# Designing a minibinder for an MmcQ/YjbR family protein

Target, the MmcQ/YjbR family DNA-binding protein from Nitrospirota: MPPSKKPPKHHHLLWVVEPLMEEPGYLQKPMFGCLAIYVHYRLMLLMCSGEEPWNGLLIPTDHQFHDSIREEWPDVVQHPVLKKWLYLQETCENFENVAGDIVEAIRINDNRFGVEPQVKKNRRKTTKTRTS

Starting binder: NNEEEEIEELLKISDIMEIILGMIPKMYSMIKKLKKEGPNSEEDKEELKELEKMLKKYSKLFDELMGNN

Computed backbone of the complex, before any changes:
Amino acid sequence: MPPSKKPPKHHHLLWVVEPLMEEPGYLQKPMFGCLAIYVHYRLMLLMCSGEEPWNGLLIPTDHQFHDSIREEWPDVVQHPVLKKWLYLQETCENFENVAGDIVEAIRINDNRFGVEPQVKKNRRKTTKTRTS
Amino acid sequence: NNEEEEIEELLKISDIMEIILGMIPKMYSMIKKLKKEGPNSEEDKEELKELEKMLKKYSKLFDELMGNN
């Protein structure tokens, strides 16, 4: 009998990001009750669980794009805790349609979505070619 | 050398982000619980204020580490 009691590596919202799994550089990383979704090493989504305001999609973006995204998808709101993030509540009436639209926007490289981790600040070629 | 430093920095930042992300929802849950049940004592009121301050501080740190400016 195989031991199969390991927790599944999937999140209950994983179906939302299935269209991204074929993109170059797709990565998913468990992060303490959440699942971080990367495409091309940019953090595109954080899928959390539990109660509001964590159950659903947390959407990192530059704050300059908040108004544009919220105008296009009014169900997307500012996250009440992570104020620089946008949030699509899992229980919102149009969750599936809005989440699908956002995932498609990410897939076609809409530049309003995604952030680069701070690690990119250590890009040596740009900073190391400085002569002083 | 430089590639090893870049990978090491990525791993360090990722670990910090995971710790912070683990703390934030827990602090928020404690805050919501205290607000729903009502702070019943001066100790509860002080705990609520401290939790709110820490949540704001860690939320800001998380944003900075993620590069969300």

Every structure and binding outcome here comes from a computed prediction of the interface, not from measurement.

## The binder's two helices

What does E6D do, early in the binder's first helix?

Result: The predicted effect is neutral, so the starting binder remains the working design. Aspartate shortens the side chain but keeps its charge, and neither version is placed reliably on the target.

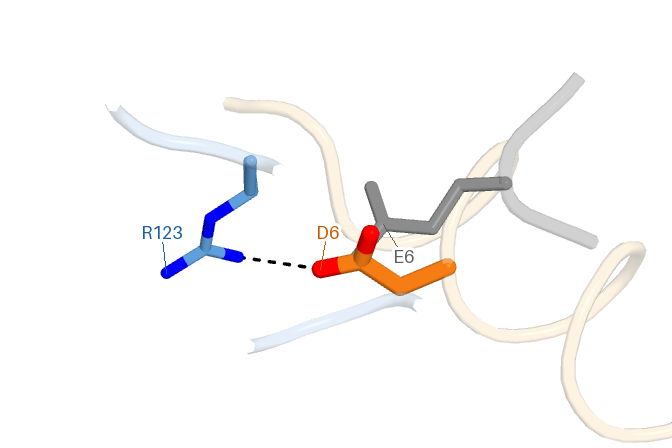
E6D near target R123, with the old binder overlaid on the new pose, the old side chain gray, the new one orange and the target blue. Dashes in these pictures mark polar contacts in a single prediction; the description keeps to bonds found in a majority of the models.

How do E3A, E6V and L21I fare, all in the first helix?

Result: The calculation disfavors them. Valine and isoleucine branch near the backbone and may weaken the helix, but there are no trustworthy contacts to explain the outcome.

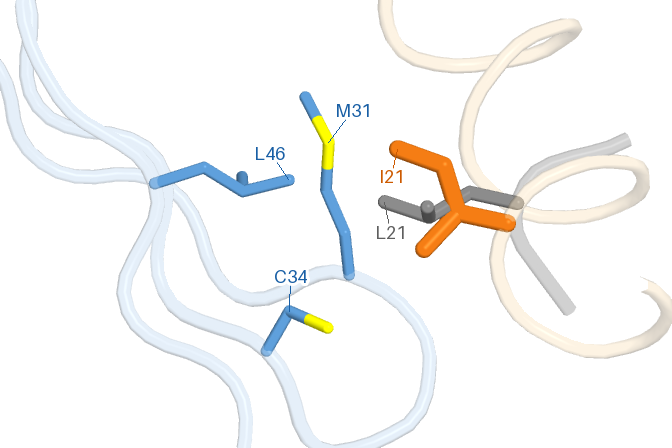
L21I beside target M31, C34 and L46.

What about Y28I in the first helix, with L55W and S59V in the second?

Result: This candidate is computed to be unfavorable. It removes one aromatic side chain, adds a larger one elsewhere and replaces a polar serine. Its position on the target remains uncertain, leaving the cause open.

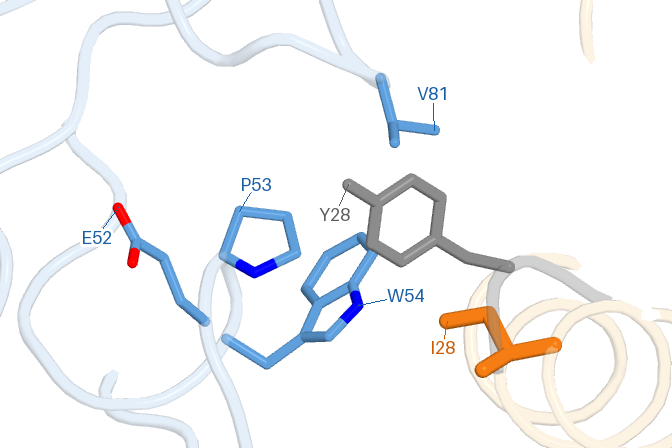
Y28I near target E52, P53, W54 and V81.

What follows from E5V and L21E in the first helix?

Result: The predicted effect is negative. Putting a charge in place of leucine may spoil a hydrophobic face, though no dependable pose confirms this.

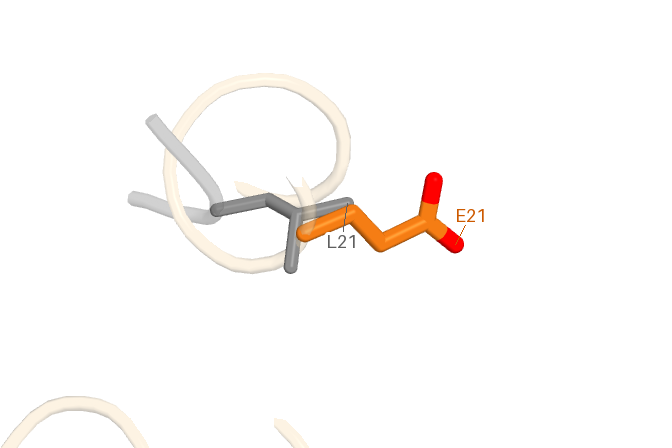
L21E, with the old binder overlaid on the new pose and no target residue near enough to draw.

How do S14D and E18D in the first helix combine with L55P in the second?

Result: They are disfavored by the calculation, and the binding mode stays unresolved. Proline lacks the backbone NH that a helix uses for hydrogen bonding, making L55P a plausible culprit.

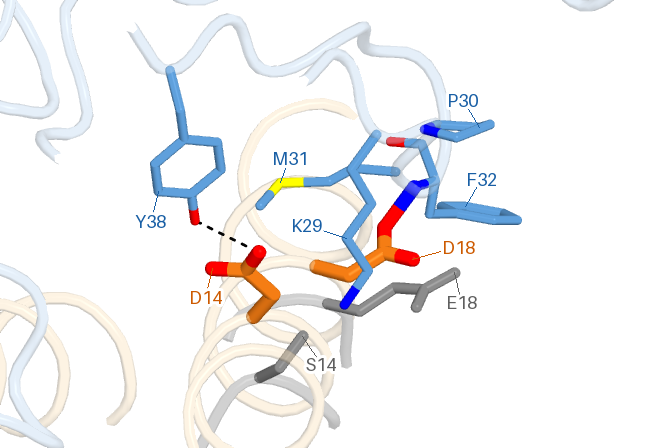
S14D and E18D near target K29, M31, F32 and Y38.

What happens with N2K, E18K and S29M in the first helix and D63P in the second?

Result: The combination is computed to be unfavorable. It makes the binder more positive and again puts proline in a helix. Either could matter, and the placement is too uncertain to tell.

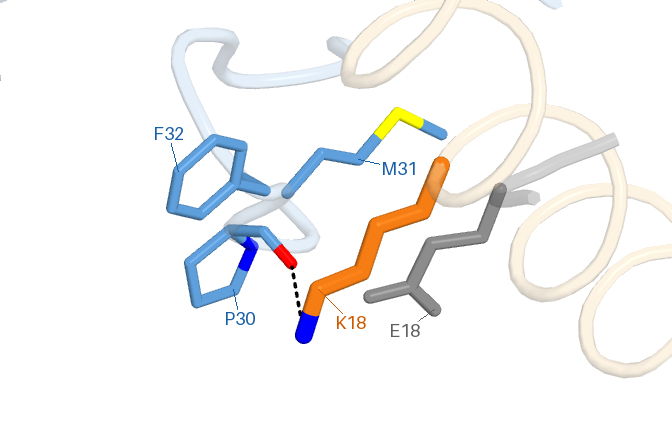
E18K beside target P30, M31 and F32.

What does E18S do, midway along the first helix?

Result: The predicted effect is positive, and this becomes the working design. The binder now has a credible pose, with its S18 resting against target M31 and hydrogen bonding to the backbone of target F32. A small, uncharged hydroxyl probably lets the helix approach more closely than glutamate does.

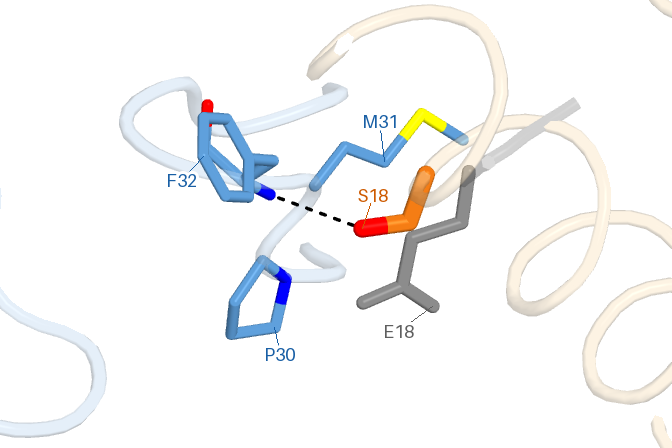
E18S beside target P30, M31 and F32.

## The first helix and the binder's C-terminal end

How does E9Q in the first helix fare with M66A at the end of the second?

Result: The calculation strongly favors the pair, and both are carried forward. Binder Q9 meets target V119, as glutamate does. Binder A66 keeps methionine's contact with target W85 but gives up target L43.

Meanwhile, binder F62 gains target M31 and L46, and binder N69 forms a backbone hydrogen bond with target H63, although binder L21 and Y28 lose some packing. Alanine may let the second helix settle closer, but its effect cannot be separated from the loss of charge at position 9.

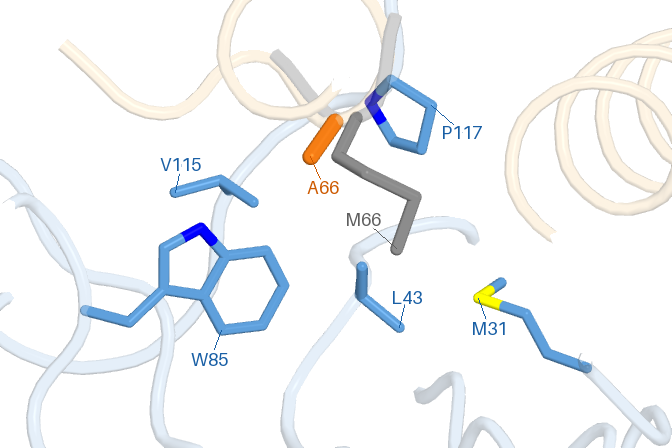
M66A among target M31, L43, W85, V115 and P117.

What about E3M and E6M near the N-terminus, together with A66F?

Result: This candidate is computed to be very unfavorable. Both methionines lie against target Y41, which the glutamates hardly engage, and binder F66 reaches beyond target W85 to L43, V115 and P117. Yet binder F62 loses target M31 and L46. The added ring may wedge the helix out of position, so new contacts need not improve the overall fit.

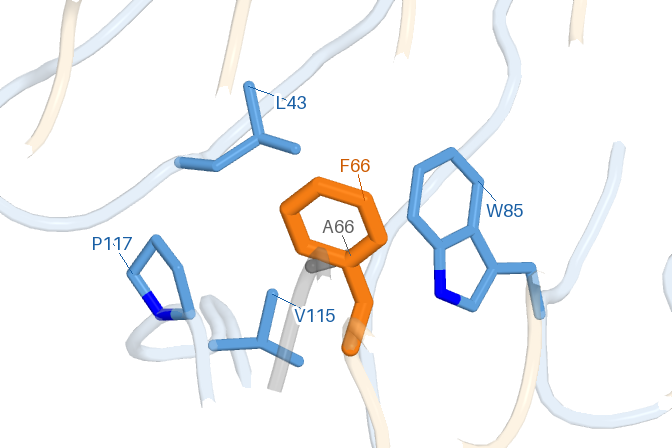
A66F among target L43, W85, V115 and P117.

Does G67N, in the binder's tail loop, change anything?

Result: The calculation is indifferent, and the working design stays. Like glycine, asparagine only grazes target V115 and P117. Neighboring binder N68 loses its contacts with target P60 and T61 at no evident cost.

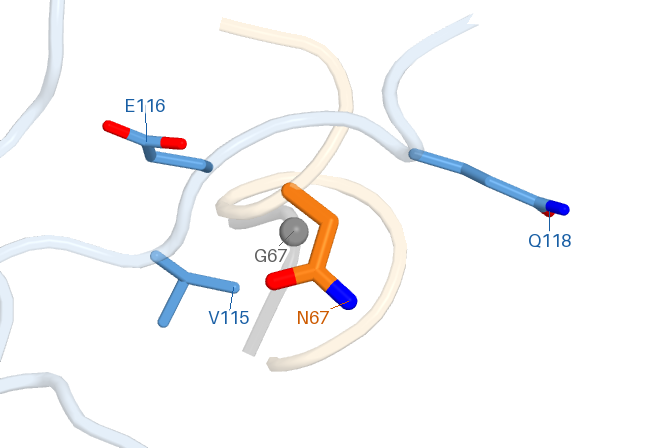
G67N near target V115, E116 and Q118.

What do Q9M and L21F do in the first helix?

Result: Their predicted effect is neutral, and neither is kept. Binder L21 touches target M31 and C34, whereas F21 spreads across a hydrophobic patch of target C34, L46, C48, W54, L58 and L82. However, binder M9 leaves target V119, and binder D63 trades its hydrogen bond to target W85 for a salt bridge with target K84. Gains and losses may cancel.

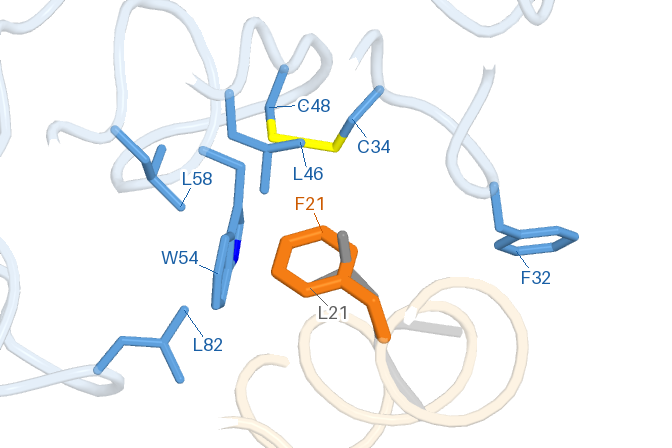
L21F among target C34, L46, C48, W54, L58 and L82.

How does G22L in the first helix fare with A66Y, N68Y and N69K at the C-terminal end?

Result: The set is heavily disfavored by the calculation. Binder L22 gains packing against target F32, and binder Y66 reaches much the same surface as F66, with binder F62 again losing target M31 and L46.

In the tail, Y68 meets only target K121, abandoning asparagine's hydrogen bonds to the target backbone at T61 and K84. Binder K69 loses the backbone link to target H63. Bulky residues plausibly dislodge this end, though no mutation is isolated.

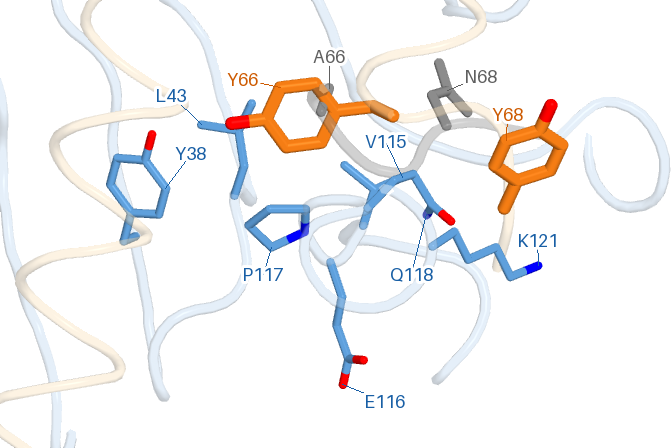
A66Y and N68Y near target L43, V115, E116, P117 and K121.

## The target's Y38 and W54 surfaces

What comes of E3Q and L10F in the first helix, with L55R and F62M in the second?

Result: The predicted effect is strongly negative, and the binder can no longer be placed reliably. Three hydrophobic contact points change at once: binder L10 against target Y38, Y41 and P117, binder L55 against target V81, and binder F62 against target M31, L46, L82 and W85. Disturbing them together may be more than the interface can absorb.

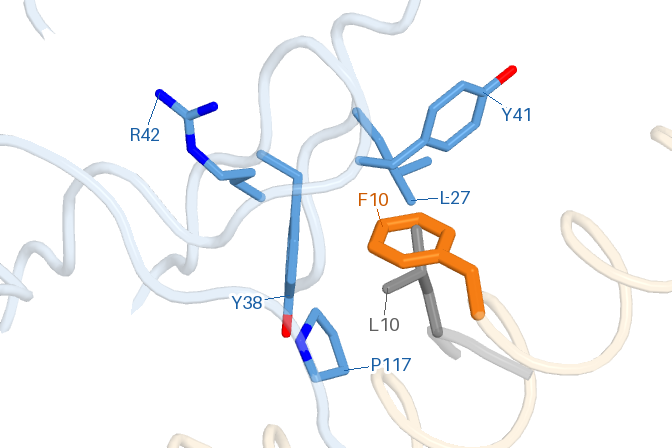
L10F near target L27, Y38, Y41 and P117.

What about L10V and P25M in the first helix, E47L in the second and G67N in the tail?

Result: This candidate is computed to be favorable and becomes the working design. Binder V10 retains target Y38 and Y41 while exchanging P117 for L27. Binder M25 adds target F32 to proline's contact with target W54, and removing proline may also steady the helix.

Position 47 makes no lasting target contact either way, and binder N67, neutral alone earlier, only brushes the surface. Positions 10 and 25 are therefore the likelier contributors.

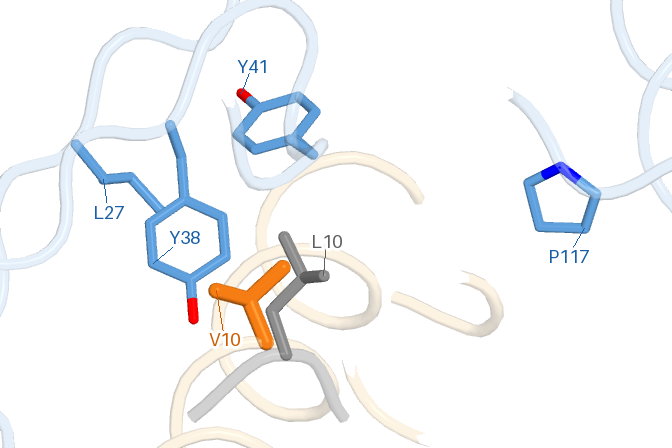
L10V near target L27, Y38, Y41 and P117.

## The target's loop from V81 to W85

How do S14A in the first helix, S59V in the second and N68V in the tail fare?

Result: The calculation favors them, and all enter the working design. Binder A14 keeps serine's contact with target K29, while binder V59 sits against target L82, which serine only skims. Binder N68 has little contact at this stage, but V68 nestles among target P60, K84, W85 and V115.

Binder N67 and N69 also gain hydrogen bonds to the target backbone at E116 and H63, respectively. The compact hydrophobic side chains probably seat the helix and tail together.

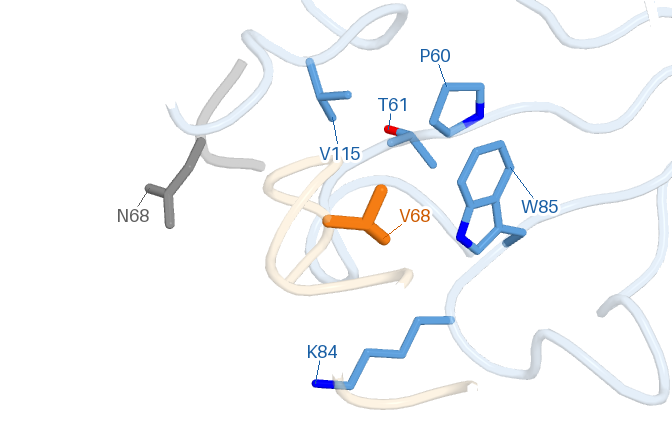
N68V near target P60, K84, W85 and V115, with the old binder overlaid on the new pose.

What do L55V, F62L and L65Y do in the second helix?

Result: They are computed to be neutral and are not kept. Binder V55 retreats from target V81, and binder L62 holds target L82 but loses M31 and W85. A new backbone hydrogen bond between binder Y65 and target Q118 may compensate, so the ring at position 62 appears dispensable in this combination.

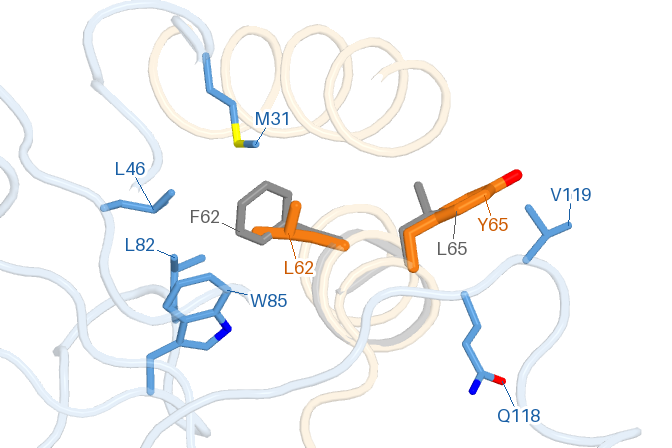
F62L and L65Y near target M31, L82, W85 and Q118.

What happens when Y28F in the first helix accompanies L55K in the second?

Result: The predicted effect is negligible, leaving the working design unchanged. Binder F28 preserves tyrosine's contacts with target P53, W54 and V81, suggesting that the hydroxyl matters little. Binder K55 largely loses leucine's contact with target V81, which seems to be a forgiving site.

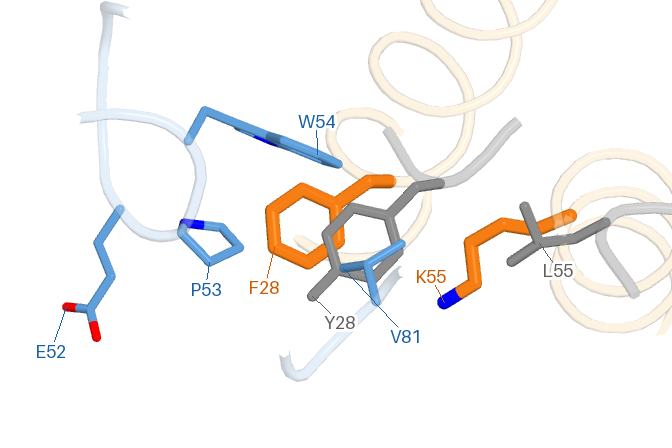
Y28F and L55K near target E52, P53, W54 and V81.

How does I24F in the first helix combine with V59N in the second?

Result: The calculation strongly disfavors the pair. Binder F24 keeps target L82 but shifts from W54 to V81. Binder N59 replaces packing against target L82 with hydrogen bonds to the target backbone at V81 and K83. Binder F62, D63 and V68 also lose contacts, suggesting that extra bulk, extra polarity or both unsettle the wider interface.

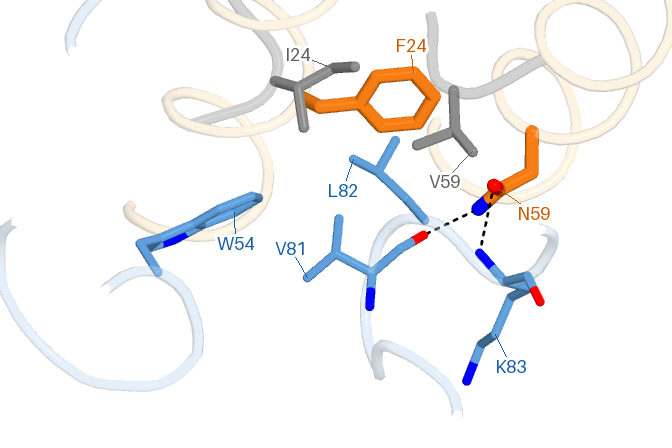
I24F and V59N near target W54, V81, L82 and K83.

## The whole interface

The best design, strongly favored over the start by the calculation, carries E9Q, L10V, S14A, E18S, P25M, E47L, S59V, M66A, G67N and N68V.

Its sequence: NNEEEEIEQVLKIADIMSIILGMIMKMYSMIKKLKKEGPNSEEDKELLKELEKMLKKYVKLFDELANVN

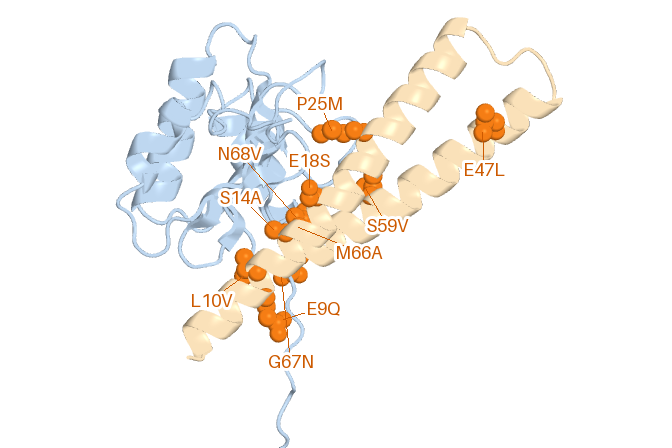
The final complex, with the target pale blue, the binder pale orange and side chains that differ from the start as orange spheres.

The predictions favor a mostly hydrophobic face with a few well-placed polar groups. On the binder's first helix, the clearest preference is a small hydrogen bond donor at 18, beside target M31 and F32, since E18S is the only gain isolated by a single mutation. The best design also has a compact hydrophobic residue at 10 against target Y38 and an acid at 15 paired with target K29. Nonpolar side chains at 24 and 25 and an aromatic ring at 28 surround target W54.

On the second helix and tail, the predictions favor valine at 59 and 68 and a sizeable hydrophobic residue at 62, covering the region around target L82 and W85. Position 66 is best kept small, and hydrogen bonds from 67 and 69 tie the tail to the target backbone.

The calculations disfavor candidates with aromatic bulk at binder positions 10, 24, 66 or 68, asparagine at 59, or new prolines within a helix. Each of these comes with other mutations, so they are cautions rather than separately established rules.